# Designing an antibody against a DPANN nucleotidyl transferase domain

The target is a polymerase nucleotidyl transferase domain-containing protein from the DPANN group, and the sequence may cover just one domain.

Target sequence: MGWREDLDRFRGLVEKEYSPEKIILFGSRARGDEFTDSDVDLLIVSEKFENMSFRERMIKMQFLWEGDELLEALCYTPDEFEKKKRQFGIVKKGVEEGIAI

The site combines helices, a short stretch of strand and acidic loops. The binder is an antibody Fv, whose residues are called heavy or light and numbered sequentially along each chain.

Starting design: VH: EVQLVESGGGLVQPGGSLRLSCEASEISIYNNYMNWVRQAPGKGLEWVSIILAFGATFYADSVKGRFTISRDNSKNTMYLQMNSLRAEDTAVYYCARMKGPRGFDFWGQGTLVTVSS VL: QSVLTQPPSVSAAPGQKVTISCSGSSSLNGGLIMSWYQQLPGTAPKLLIYDNSKRPSGIPDRFSGSKSGTSATLGITGLQTGDEADYYCGTIDLSSLRYVFGGGTKLTVL

The site includes target R9 to Y18, the helix from R55 to L64, and the loop that follows. Every structure and binding effect described here is computed, not measured. Each step alters the template, meaning the best design so far, and is compared with it. Only improvements are carried forward.

## The light-chain loops

Step 1. Light L32 grazes target E17. Does L32→I damage predicted binding?

Prediction: It doesn't; binding is stable. Isoleucine makes no lasting contact, suggesting that this position contributes little.

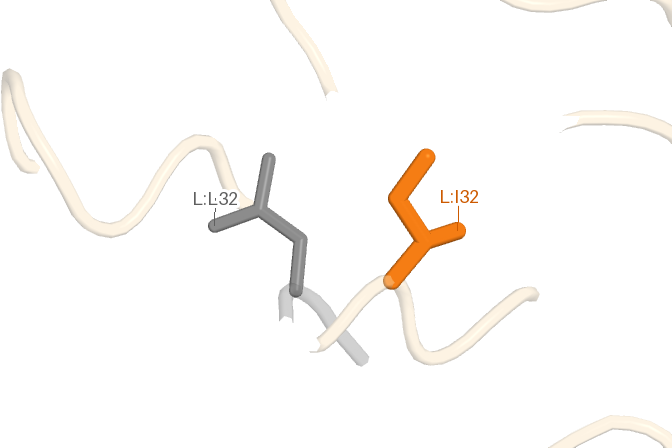
Light L32→I, with the old side chain gray and the new one orange; target residues, blue in other close-ups, are too distant to appear. Only one of the repeated predictions is pictured each time, with dashes for its possible hydrogen bonds; the text follows the consensus of the predictions, so the two can differ.

Step 2. Light L94 rests against target F63, and its backbone hydrogen-bonds to target K60. True or false: L94→R strengthens predicted binding?

Prediction: False; binding gets weaker. The variant cannot be placed reliably on the target. A long, positive side chain may be unwelcome between an aromatic ring and a lysine.

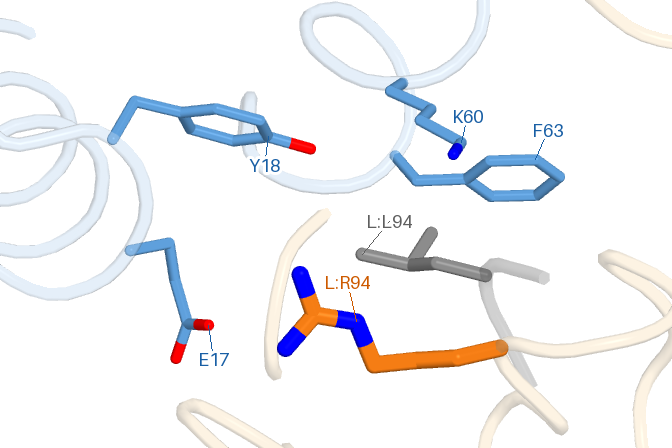
Light L94→R, laid onto the template's pose, with target E17, Y18, K60 and F63.

Step 3. Does light L32→Q, replacing the leucine that brushes target E17, sacrifice modelled binding strength?

Prediction: No, strength is preserved. Glutamine brushes the same residue, so this peripheral position seems to accept polar and nonpolar side chains alike.

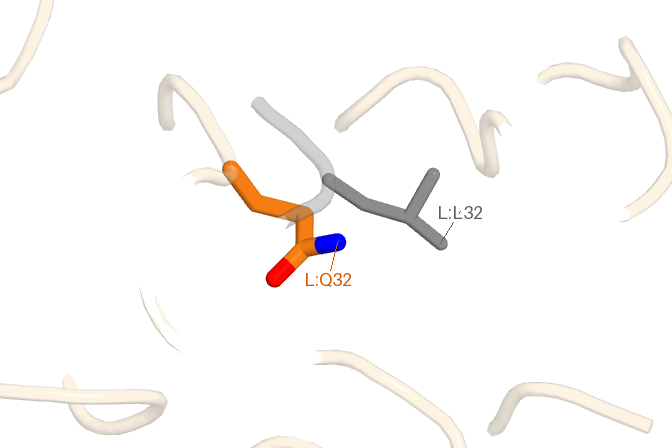
Light L32→Q, with no target residue near enough to draw.

Step 4. Light L97 lies against target I59 and F63. Does L97→S damage computed binding?

Prediction: It doesn't; binding improves greatly, and this becomes the template. Serine still touches target F63 and adds a hydrogen bond to K60. Elsewhere, heavy A56 gains contact with target I59, heavy F58 with target F63, and light I33 with target L13. The small hydroxyl side chain probably suits the lysine while letting both chains settle closer.

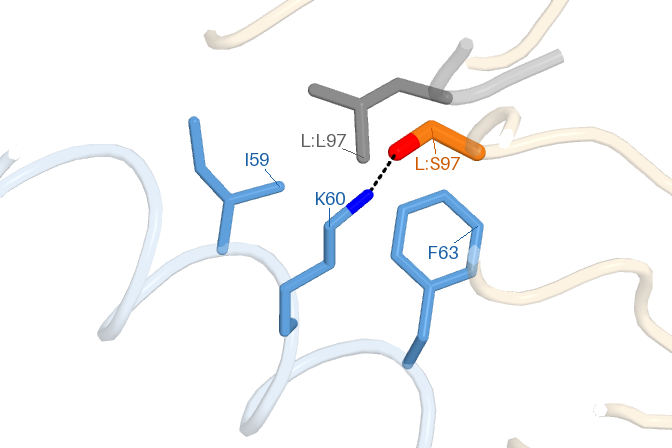
Light L97→S with target I59, K60 and F63.

## Along the target helix

Step 5. Heavy L52 contacts target I59 and F63. True or false: L52→F strengthens modelled binding?

Prediction: False; binding weakens. Phenylalanine keeps both partners and adds target Q62, but heavy I50 and F58 lose target F63, and heavy R102 stops packing against target E66. The larger ring may displace its neighbors.

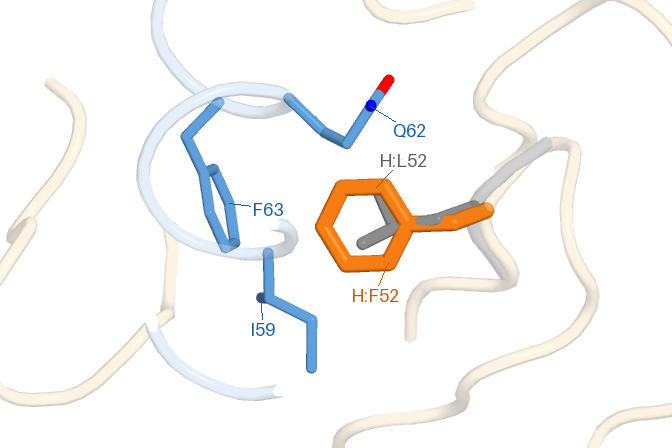
Heavy L52→F with target I59, Q62 and F63.

Step 6. Light L94 now nestles among target E17, Y18, K60, F63 and L64. Both it and light S95 hydrogen-bond to target K60 through their backbones. Does light L94→A/S95→A sacrifice predicted strength?

Prediction: Yes, a great deal, and no dependable pose emerges. Losing leucine's broad nonpolar contact is a plausible cause, though the two substitutions cannot be separated.

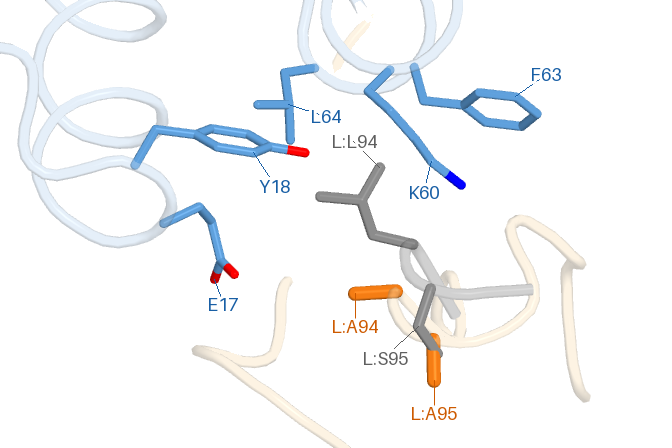
Light L94→A/S95→A, laid onto the template's pose, with target E17, Y18, K60, F63 and L64.

## CDR-H3 and its neighbors

Step 7. Heavy M98 touches target F63. Heavy R102 lies against target E66 and forms a salt bridge with it, close to the like charge of target R9. Does heavy M98→I/R102→W damage computed binding?

Prediction: It does; binding suffers severely, and the binder's placement becomes uncertain. Isoleucine's branching near the backbone, tryptophan's bulk, or both may distort the loop.

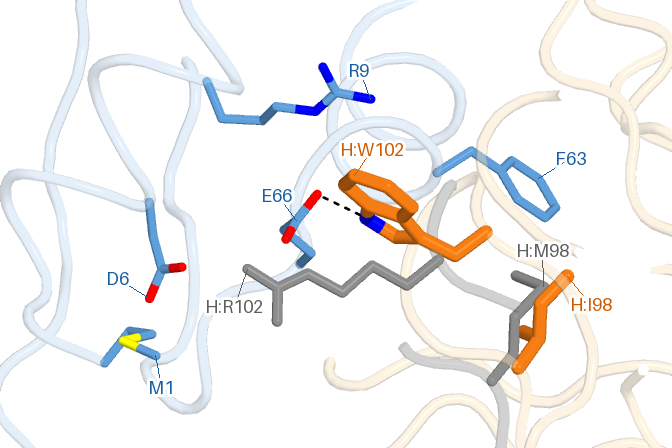
Heavy M98→I/R102→W with target M1, D6, R9, F63 and E66.

Step 8. Heavy Y33 packs against and hydrogen-bonds to target Q62, while heavy P101 meets target L13, L64 and E66. True or false: heavy Y33→Q/P101→D strengthens predicted binding?

Prediction: False; binding gets much weaker, with no trustworthy pose. Aspartate may fit poorly beside two leucines and a glutamate, but losing the tyrosine could also contribute.

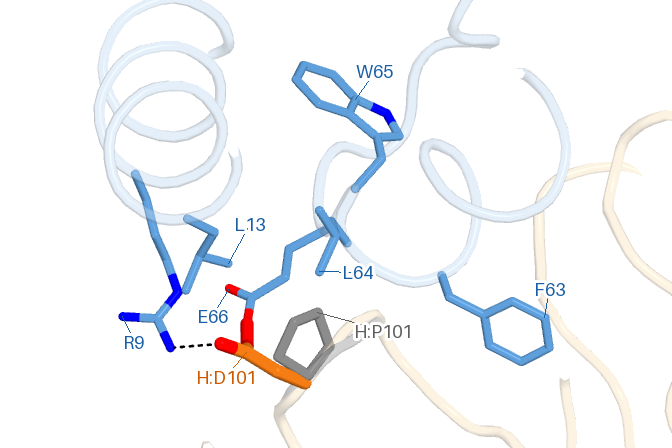
Heavy P101→D with target R9, L13 and F63 through E66.

Step 9. Does heavy P101→N alone, replacing the proline against target L13, L64 and E66, sacrifice modelled strength?

Prediction: Yes, strength falls sharply, and the pose is unresolved. Since asparagine is neutral, added charge is not needed for a loss here. Proline's nonpolar ring or its constraint on the backbone probably matters.

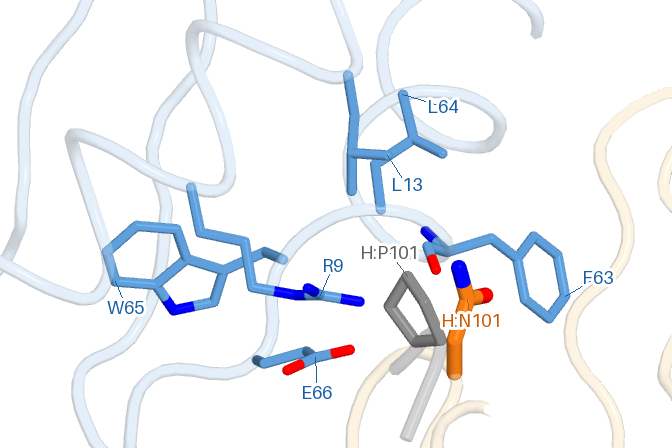
Heavy P101→N with target R9, L13 and F63 through E66.

Step 10. Heavy R102 pairs with target E66 near the positive target R9. Does R102→S damage predicted binding?

Prediction: It doesn't; binding holds steady. Serine hydrogen-bonds to target E66 through both backbone and side chain. These bonds, with relief from charge repulsion, may offset the lost salt bridge.

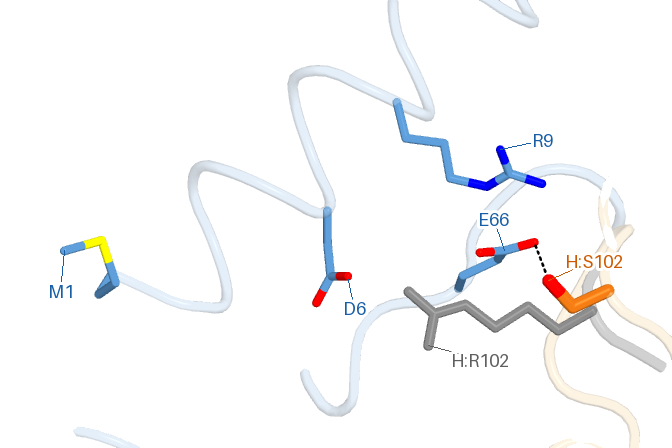
Heavy R102→S with target M1, D6, R9 and E66.

Step 11. Heavy G100 skims target F63, W65 and E66. True or false: G100→N strengthens computed binding?

Prediction: False; binding is far weaker, and no convincing complex forms. The loop may have no room for a side chain here, or may need a backbone shape that glycine adopts easily.

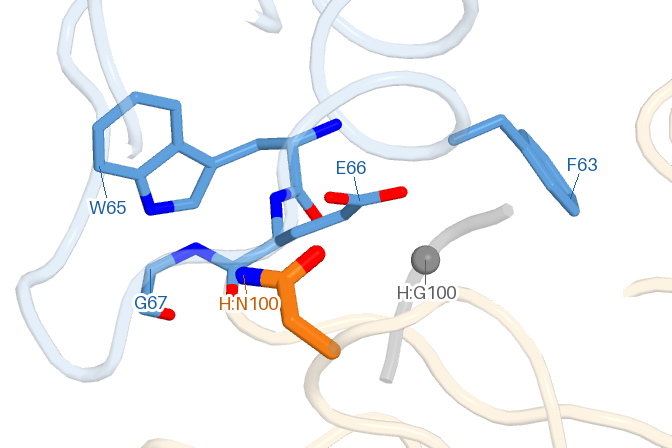
Heavy G100→N, laid onto the template's pose, with target F63, W65, E66 and G67.

Step 12. Heavy L52 sits against target I59 and F63. Does L52→A sacrifice predicted strength?

Prediction: Yes, strength drops. Alanine only grazes target Q62. Heavy F54 also loses target Q62, heavy F58 loses target F63, and heavy P101 loses target L13. Together with step 5, this suggests a space suited to a medium-sized nonpolar side chain.

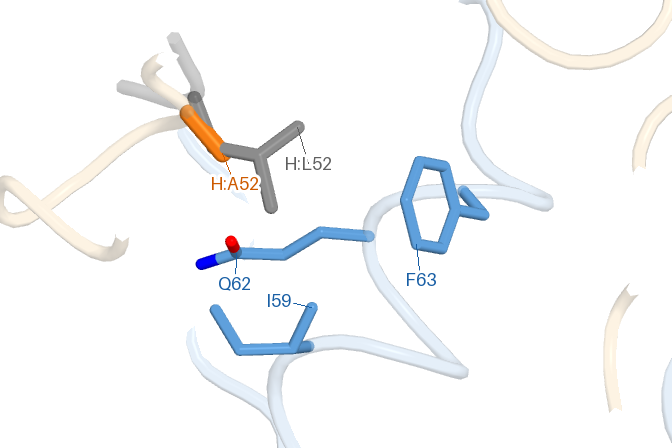
Heavy L52→A with target I59, Q62 and F63.

Step 13. Heavy M98 leans on target F63. Does M98→L damage modelled binding?

Prediction: It doesn't; binding improves, and the substitution joins the template. Leucine has no persistent target contact in this model. The backbone of heavy R102 gains a hydrogen bond to target E66, while heavy P101 loses target L13. These contacts do not clearly explain the gain.

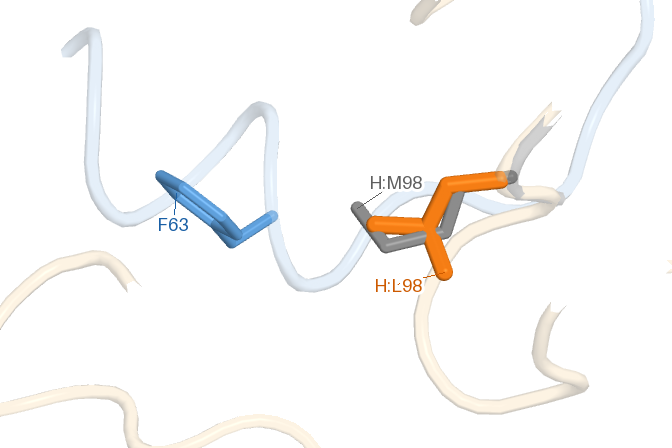
Heavy M98→L with target F63.

## The helical face and its surroundings

Step 14. Heavy Y33 contacts target Q62 and hydrogen-bonds to its backbone, and light D51 forms a salt bridge with target R9. True or false: heavy Y33→L/light D51→G strengthens predicted binding?

Prediction: False; binding is essentially unchanged. Leucine still touches target Q62, but the hydrogen bond and salt bridge disappear, as does the packing of heavy R102 against target E66. New contacts from heavy L52 to target Q62 and heavy L98 to target F63 may compensate.

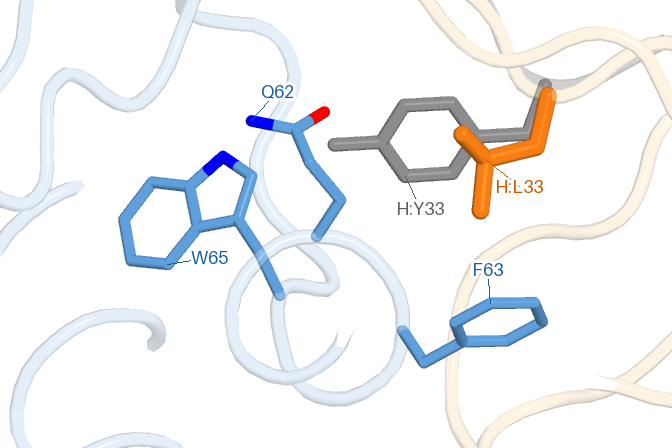
Heavy Y33→L with target Q62, F63 and W65.

Step 15. Light R98 makes only glancing contact with target F63. Does R98→Y sacrifice computed strength?

Prediction: Yes, by a wide margin. Tyrosine and heavy L98 both pack against target F63, but heavy L52 loses it. Light L94 also loses target Y18, and light S95 its backbone bond to target K60. The added ring probably crowds an already occupied patch.

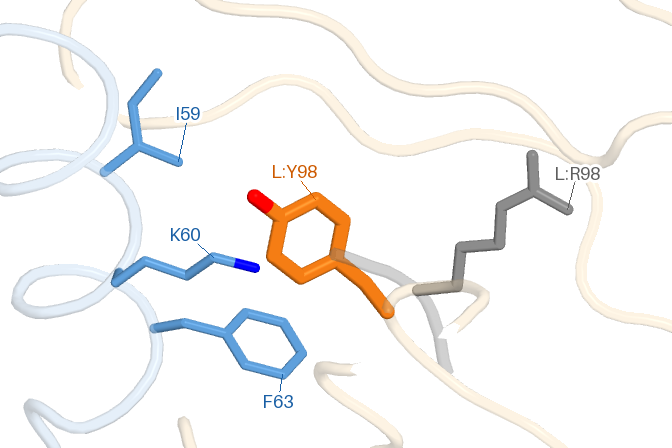
Light R98→Y with target I59, K60 and F63.

Step 16. Heavy N31 touches target L70, and heavy A56 touches target I59. Does heavy N31→K/A56→L damage predicted binding?

Prediction: It doesn't; binding improves, and both substitutions enter the template. Leucine spans target R55, M58 and I59, while lysine brushes target D37, D68 and L70. Heavy L52 trades target F63 for Q62, heavy L98 gains target F63 as light L94 loses it, and heavy F58 loses target I59. Wider coverage of the helix, a positive charge near two aspartates, or both could account for the gain.

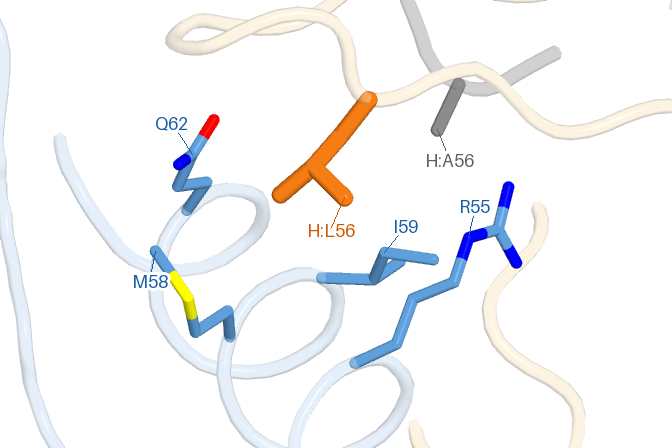
Heavy A56→L with target R55, M58, I59 and Q62.

Step 17. Light M34 has no consistent contact with the target. True or false: M34→V strengthens modelled binding?

Prediction: False; binding stays about the same. Valine does not engage the target either, which is probably why the swap matters little.

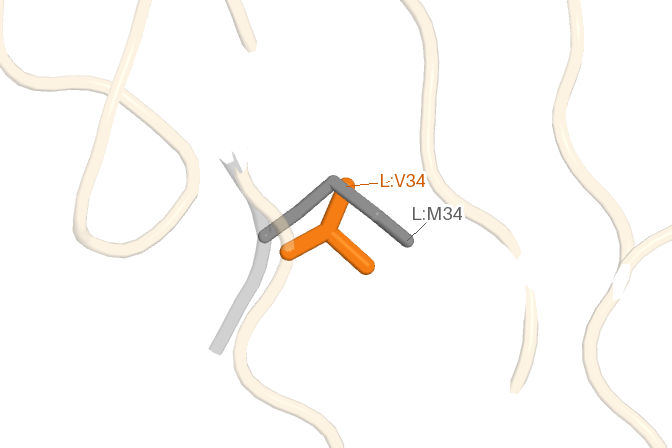
Light M34→V, with no target residue near enough to draw.

Step 18. Heavy R102, still near target R9, now holds target E66 by packing, a salt bridge and a backbone hydrogen bond. Does R102→S sacrifice predicted strength in this template?

Prediction: No, strength is preserved. Serine again hydrogen-bonds to target E66. Heavy Y30 and F54 gain contact with target L70, and heavy K99 shifts its hydrogen bond from the backbone of target G67 to that of E66. As in step 10, the salt bridge appears replaceable.

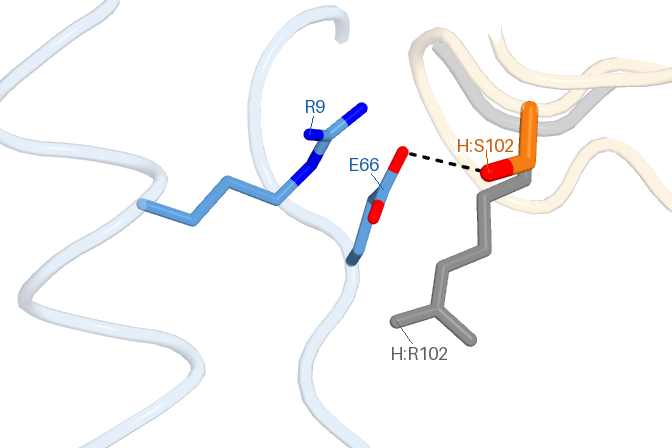
Heavy R102→S with target R9 and E66.

## The whole interface

The best design comes from step 16 and carries light L97→S and heavy N31→K/A56→L/M98→L. It is predicted to bind far better than the starting design, with a confidently modelled interface.

Final design: VH: EVQLVESGGGLVQPGGSLRLSCEASEISIYKNYMNWVRQAPGKGLEWVSIILAFGLTFYADSVKGRFTISRDNSKNTMYLQMNSLRAEDTAVYYCARLKGPRGFDFWGQGTLVTVSS VL: QSVLTQPPSVSAAPGQKVTISCSGSSSLNGGLIMSWYQQLPGTAPKLLIYDNSKRPSGIPDRFSGSKSGTSATLGITGLQTGDEADYYCGTIDLSSSRYVFGGGTKLTVL

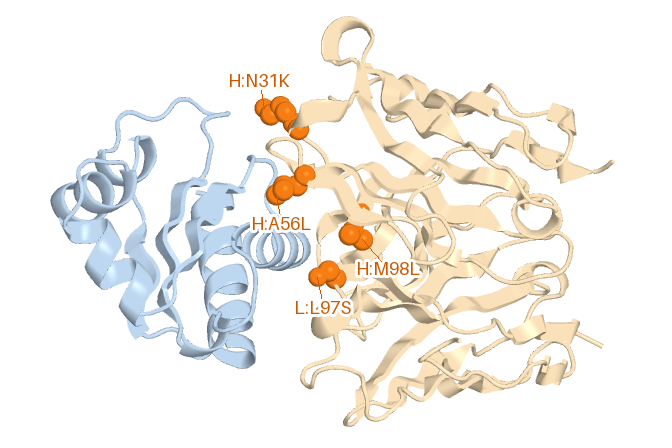
The final complex, with the target pale blue, the binder pale orange and side chains that differ from the start as orange spheres.

What does this target want from a binder? The predictions favor nonpolar side chains of moderate size along the helix bearing target I59, Q62 and F63. Heavy I50, heavy L98 and light I92 surround the phenylalanine. Leucine is preferred to methionine at heavy 98, and to both alanine and phenylalanine at heavy 52. Heavy L56 and K31 are favored as a pair.

Near target K60, the predictions favor a small hydrogen-bonding serine at light 97 and a leucine at light 94, with backbone bonds from light 94 and 95. Along target L64 to D68, they favor keeping heavy G100 and P101, while heavy K99, never varied, supplies a salt bridge. Either arginine or serine at heavy 102 serves target E66.

The predictions argue against added aromatic bulk at heavy 52 or light 98, arginine at light 94, and asparagine in place of the heavy-chain glycine or proline. A larger side chain that gains a contact of its own can still lower predicted binding when its neighbors lose theirs.